A surface made of helices and rich in glutamine, asparagine and acidic residues poses a chemical problem: its polar groups are already well served by water. A binder must replace that water with partners of its own while covering the nonpolar side chains scattered among them. The target here, a DUF2524 family protein from Bacillaceae, presented such a site to a nanobody (VHH) of 117 residues. All structures and binding outcomes below were computed, and none was measured in an assay.

Target sequence: MATRESVDHCLEQCQQAIDFAAAQYEESARQEHNNAGDFNEAQLMLENAYNELDKLLLSANEQQREMLHRKRFQIQQLQNQMILGIRYQ

Starting nanobody: EVQLVESGGGLVQPGGSLTLSCAASGFTVSGAVMAWYRQAPGKKRELVAYILTGGNTVYMKSVKGRFTISRDNAKNSVYLQMNSLRAEDTAVYYCAAYIVRTKRLYWGQGTLVTVSS

Residues are numbered sequentially along each chain, without an antibody numbering scheme. CDR1, CDR2 and CDR3 are the nanobody's variable loops.

## Variant 1: L52V

L52V shortened a nonpolar side chain in CDR2. The starting design could not be placed reliably on the target, so the partners of Leu52, like those of all its residues, were unknown. The modelled interaction got weaker. The variant also lacked a dependable pose, leaving lost reach as only a possible reason.

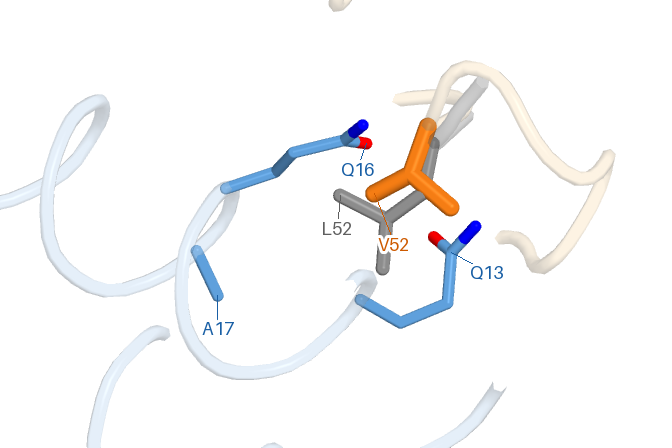
L52V beside target Gln13, Gln16 and Ala17, with the old side chain in gray, the new one in orange and target residues in blue. These views use one predicted model apiece and draw its polar contacts as dashes; the text counts only contacts that most of the models share.

## Variant 2: G54S/V58F

G54S/V58F added a hydroxyl and an aromatic ring at two CDR2 positions with no known partners. Predicted binding stayed about level, and neither change was kept. Ser54 lay against target Gln13 and hydrogen-bonded to it, while Phe58 met target Asn48. Plausible contacts thus did not guarantee a predicted gain.

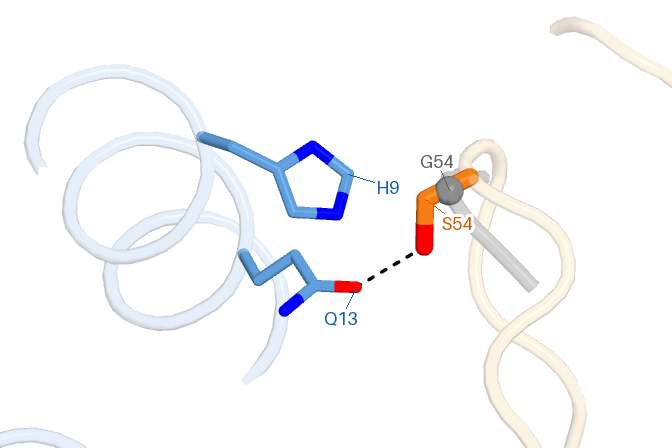
G54S with target His9 and Gln13.

## Variant 3: Y50L/Y98R

Two tyrosines of the starting design were replaced, by leucine in CDR2 and by positively charged arginine in CDR3. The result was a predicted loss. No trustworthy pose emerged, and the cost could not be assigned to either change.

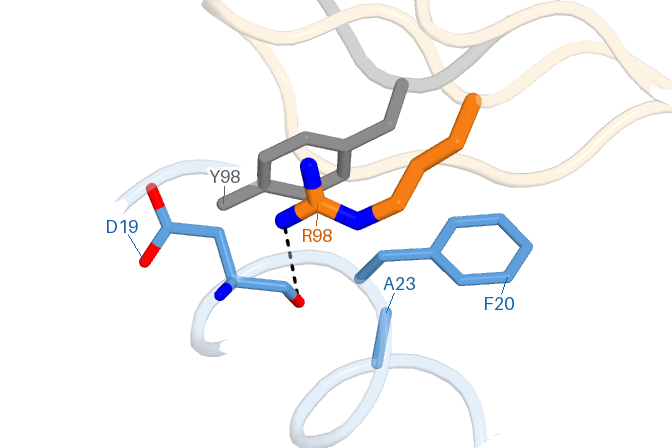
Y98R with target Asp19, Phe20 and Ala23.

## Variant 4: Y50I

Y50I exchanged the flat ring of binder Tyr50 for a branched aliphatic side chain. This weakened the modelled interaction relative to the start. Contacts remained uncertain, but nonpolar character alone seemed insufficient here.

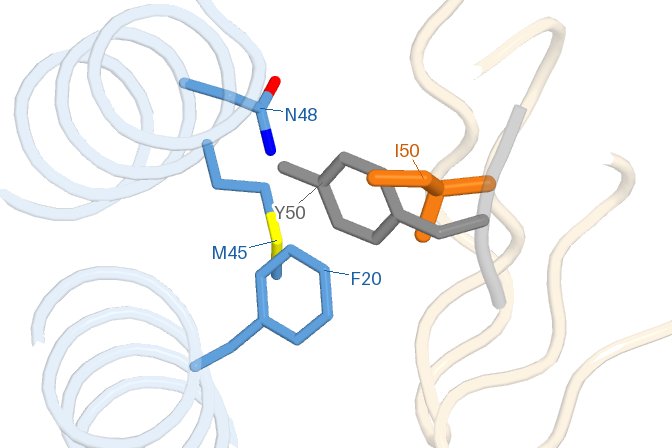
Y50I with target Phe20, Met45 and Asn48.

## Variant 5: Y50F

Y50F kept the same ring and removed only its hydroxyl. A predicted loss followed. The hydroxyl therefore appeared to matter, although without a reliable pose no partner for it could be named.

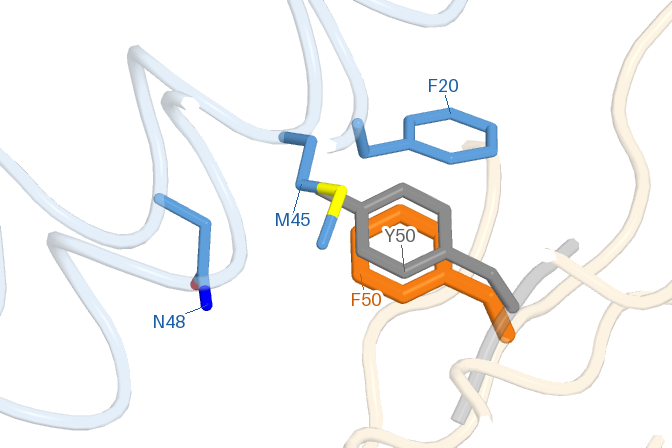
Y50F with target Phe20, Met45 and Asn48.

## Variant 6: Y50F/G54S

This pair removed the hydroxyl at binder position 50 and added one at position 54 in the same loop. The modelled interaction was weaker than that of the start, and the placement was unresolved. Serine apparently could not offset the cost already seen with Y50F alone.

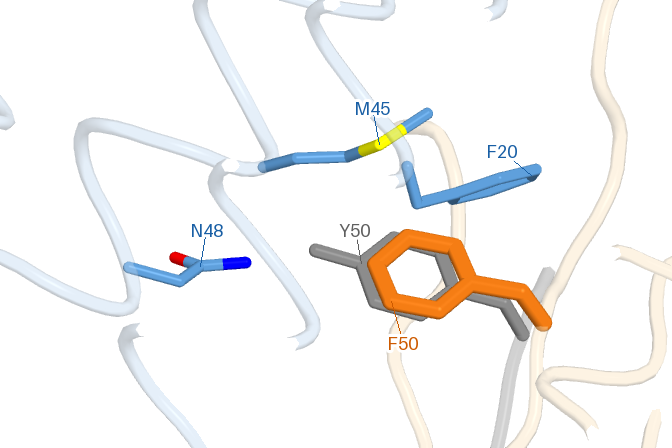
The Y50F change of the pair, with target Phe20, Met45 and Asn48.

## Variant 7: R104E

R104E reversed the charge of a CDR3 residue whose starting contacts were unknown. Predicted binding was essentially unchanged, and arginine was retained. Glu104 had no consistent partner on the target, which may explain why its charge mattered so little.

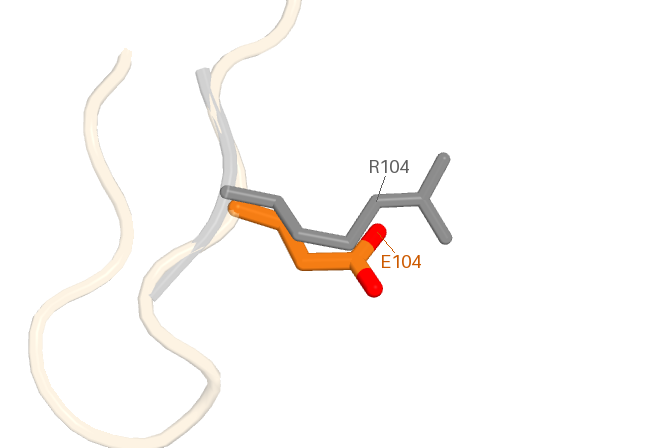
R104E, with no target residue near enough to be drawn.

## Variant 8: Y50T

Y50T replaced binder Tyr50 with threonine, which carries a hydroxyl on a much shorter side chain. Compared with the start, the modelled interaction got weaker. No contacts could be assigned, but the series suggested that this position needed ring and hydroxyl together.

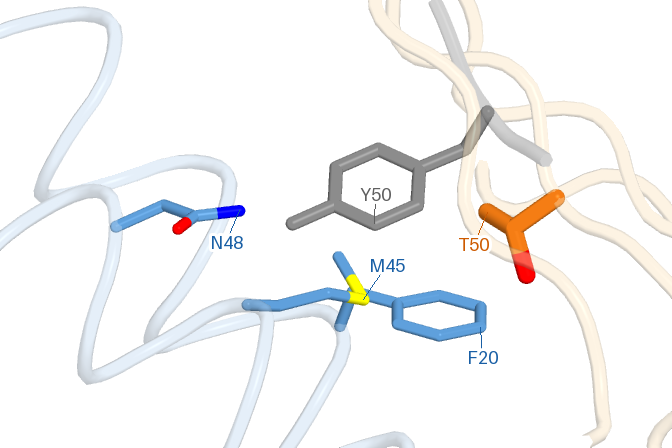
Y50T with target Phe20, Met45 and Asn48.

## Variant 9: Y98F

Y98F removed the hydroxyl from Tyr98 in CDR3, another residue without established partners. It brought a predicted gain, and the variant became the best design so far.

Phe98 rested against target Asp19, Phe20 and Ala23, which span about one helical turn. The phenyl and methyl groups of the last two offer a nonpolar patch. A plain ring probably suited it because burying a hydroxyl is costly unless a new hydrogen bond replaces those made with water.

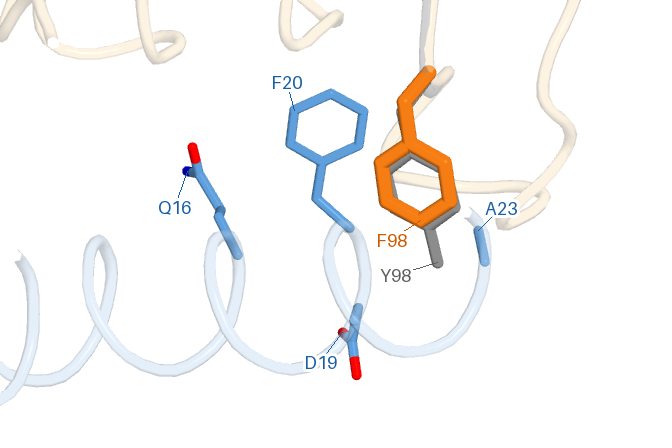
Y98F with target Gln16, Asp19, Phe20 and Ala23.

## Variant 10: T53Y

With Phe98 carried forward, T53Y put a large ring into CDR2. Thr53 had nestled against target Gln16, making both backbone and side-chain hydrogen bonds. The modelled interaction weakened, and the pose became uncertain. Tyrosine probably could not reproduce the close polar fit of threonine.

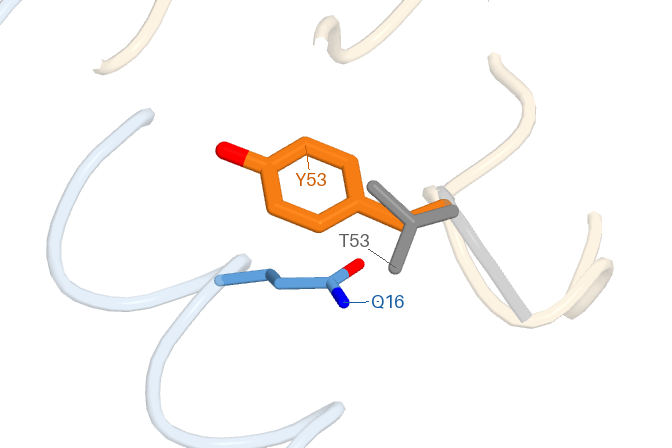
T53Y with target Gln16.

## Variant 11: Y50R

In the best design so far, Tyr50 lay against target Phe20 and Met45. Y50R replaced it with a long, positively charged side chain. The predicted loss was large, and no reliable placement remained. A strongly hydrated charge was probably a poor match for these nonpolar partners.

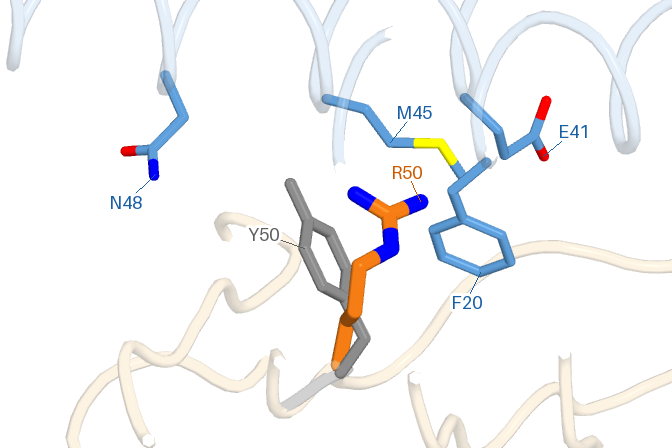
Y50R laid onto the earlier design's pose, with target Phe20, Glu41, Met45 and Asn48.

## Variant 12: V100L

V100L lengthened a CDR3 side chain that touched target Gln16. The modelled interaction held steady, so valine stayed. Leu100 touched the same residue, while binder Lys103 traded close packing against target Asp19 for a salt bridge with it. There seemed to be room for an extra carbon, but little use for it.

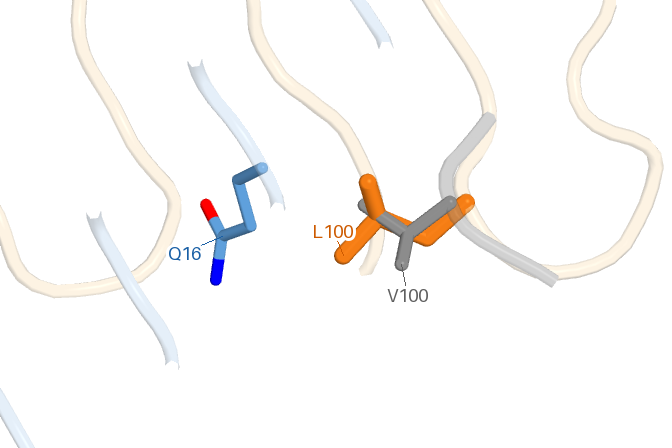
V100L with target Gln16.

## Variant 13: T53N

T53N substituted an amide for the binder threonine that hydrogen-bonded to target Gln16. The outcome was a predicted loss, with no dependable pose. Asparagine can also donate and accept hydrogen bonds, so this result and T53Y together suggested that the geometry of threonine mattered as well as its polarity.

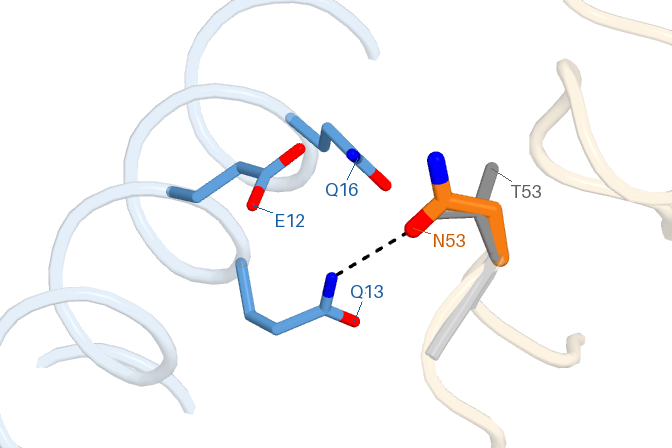
T53N with target Glu12, Gln13 and Gln16.

## Variant 14: Y50K

Y50K put a flexible chain ending in an amine where the binder's ring had met target Phe20 and Met45. The modelled interaction became much weaker, and the binder could no longer be positioned with confidence. As with arginine, the likely cause was losing a broad ring while bringing charge to a nonpolar patch.

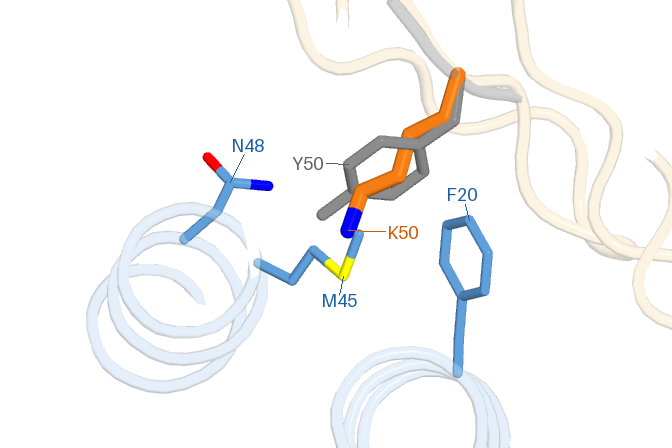
Y50K laid onto the earlier design's pose, with target Phe20, Met45 and Asn48.

## Variant 15: A35L/L52Y

A35L/L52Y enlarged two side chains. Ala35 in CDR1 had only grazed target Phe20, and Leu52 in CDR2 had leaned on target Gln13. The pair gave a large predicted gain and joined Y98F in the best design so far.

The binder shifted on the target. Leu35 brushed target Met45, while Tyr52 lay across target Gln13 and Gln16 and hydrogen-bonded to target Asn48. Binder Val33 moved from target Phe20 to Gln16, binder Asn56 gained a hydrogen bond to target Gln13, and binder Lys103 formed a salt bridge with target Asp19. Framework Tyr37 gave up its packing and hydrogen bond with target Gln24.

Tyrosine plausibly suited this spot because its ring can cover glutamine side chains while its hydroxyl reaches another amide. Since both changes arrived together and the pose moved, however, neither could take sole credit.

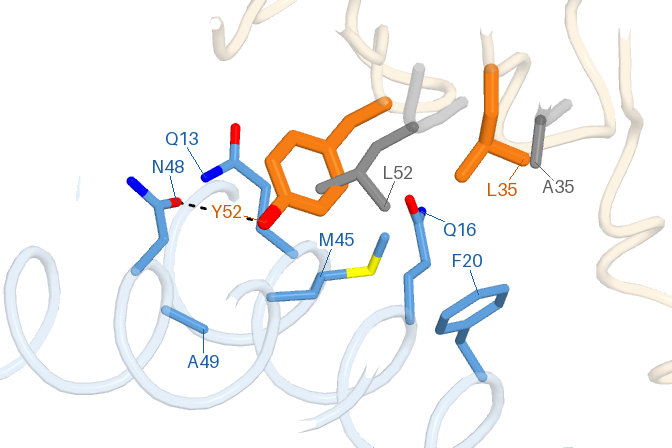
A35L/L52Y with target Gln13, Gln16, Phe20, Met45, Asn48 and Ala49.

## Variant 16: K103T

K103T shortened and neutralized the CDR3 lysine that lay against target Asp19 and paired with its charge. There was no clear predicted gain or loss, and lysine was kept. Thr103 made only glancing contact with target Asp19 and Ala23. The salt bridge may have been worth little, as is common when water competes for both charges.

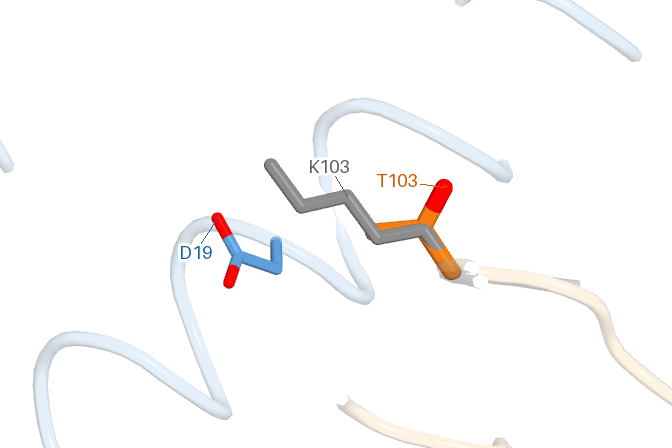
K103T with target Asp19.

## Variant 17: N56Q

N56Q extended by one carbon the CDR2 amide that touched and hydrogen-bonded to target Gln13. The modelled interaction was about as strong as before, and the change was not adopted. Gln56 preserved both contacts, although binder Tyr52 lost its hydrogen bond to target Asn48. Either amide seemed to serve, and that tyrosine bond may have been dispensable.

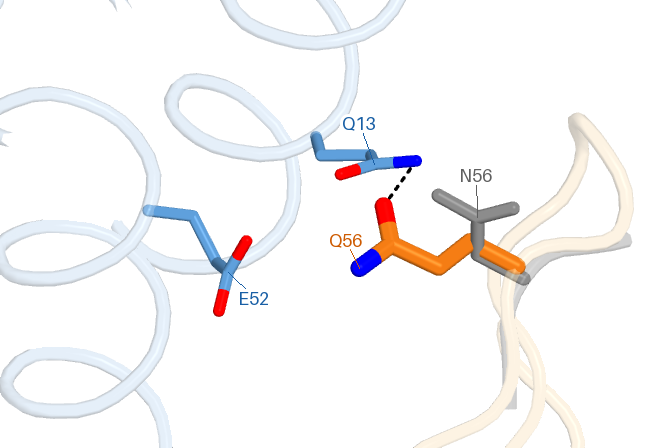
N56Q with target Gln13 and Glu52.

## Variant 18: Y50I/V100W

Y50I/V100W removed a ring from CDR2 and added a larger one to CDR3. In the shifted pose, Tyr50 had contacted target Met45, and Val100 target Gln16. A large predicted loss resulted, with no credible pose. Y50I had been unfavorable alone in the starting design, and tryptophan may have added crowding, but their shares could not be separated.

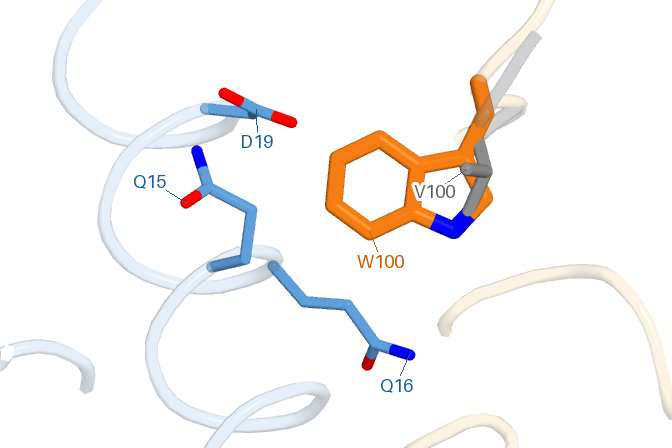
V100W with target Gln15, Gln16 and Asp19.

## Variant 19: Y52S

Y52S kept a hydroxyl but removed the ring of binder Tyr52, which had covered target Gln13 and Gln16 and bonded to target Asn48. The modelled interaction got far weaker. Ser52 scarcely reached the two glutamines. The backbone hydrogen bond between binder Thr53 and target Gln16 also disappeared, as did the salt bridge from binder Lys103 to target Asp19. In keeping with L52V, bulk at this position appeared to matter, perhaps also by steadying other contacts.

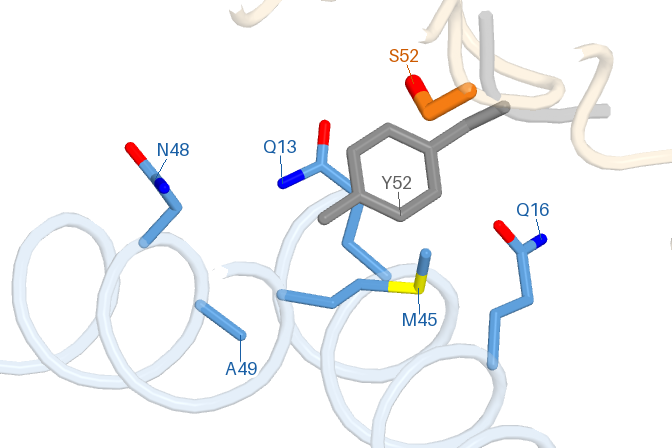
Y52S with target Gln13, Gln16, Met45, Asn48 and Ala49.

## The resulting design

The best design overall was variant 15, which carried A35L/L52Y/Y98F. Its modelled interaction was far stronger than that of the start, and its interface was predicted with moderate confidence.

Final nanobody: EVQLVESGGGLVQPGGSLTLSCAASGFTVSGAVMLWYRQAPGKKRELVAYIYTGGNTVYMKSVKGRFTISRDNAKNSVYLQMNSLRAEDTAVYYCAAFIVRTKRLYWGQGTLVTVSS

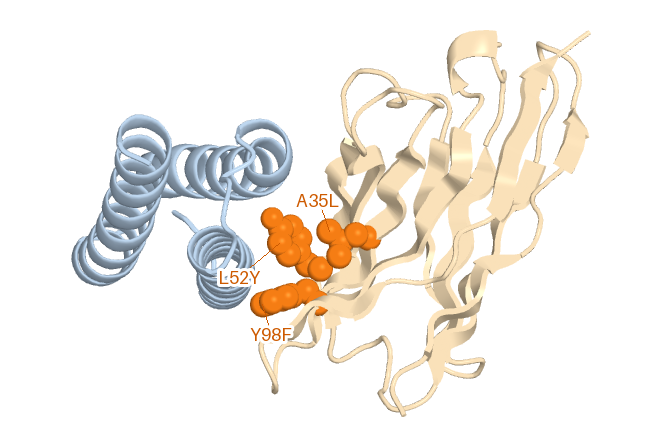
The whole final complex, with the target in pale blue, the binder in pale orange and the side chains that differ from the start as orange spheres.

## What the predictions favored

The predictions favored three aromatic binder residues, each matched to its surroundings: a plain phenyl ring at position 98 against target Asp19, Phe20 and Ala23, tyrosine at 50 against target Met45, and tyrosine at 52 across target Gln13 and Gln16. They also favored a compact threonine at 53, hydrogen-bonded to target Gln16. Binder Leu35 accompanied these, but was never tested alone.

Around this core, binder Val33 and Val100 flanked target Gln16, Val58 met target Asn48, Leu105 met target Phe20, and framework Tyr37 and Leu47 engaged target Glu41. The binder tolerated glutamine at 56, leucine at 100, threonine at 103 and glutamate at 104 in the designs where each was tried, without predicted gain.

The predictions argued against shrinking binder position 52, putting larger polar residues at 53, or restoring the hydroxyl at 98. Most consistently, they argued against replacing Tyr50, especially with a positively charged side chain.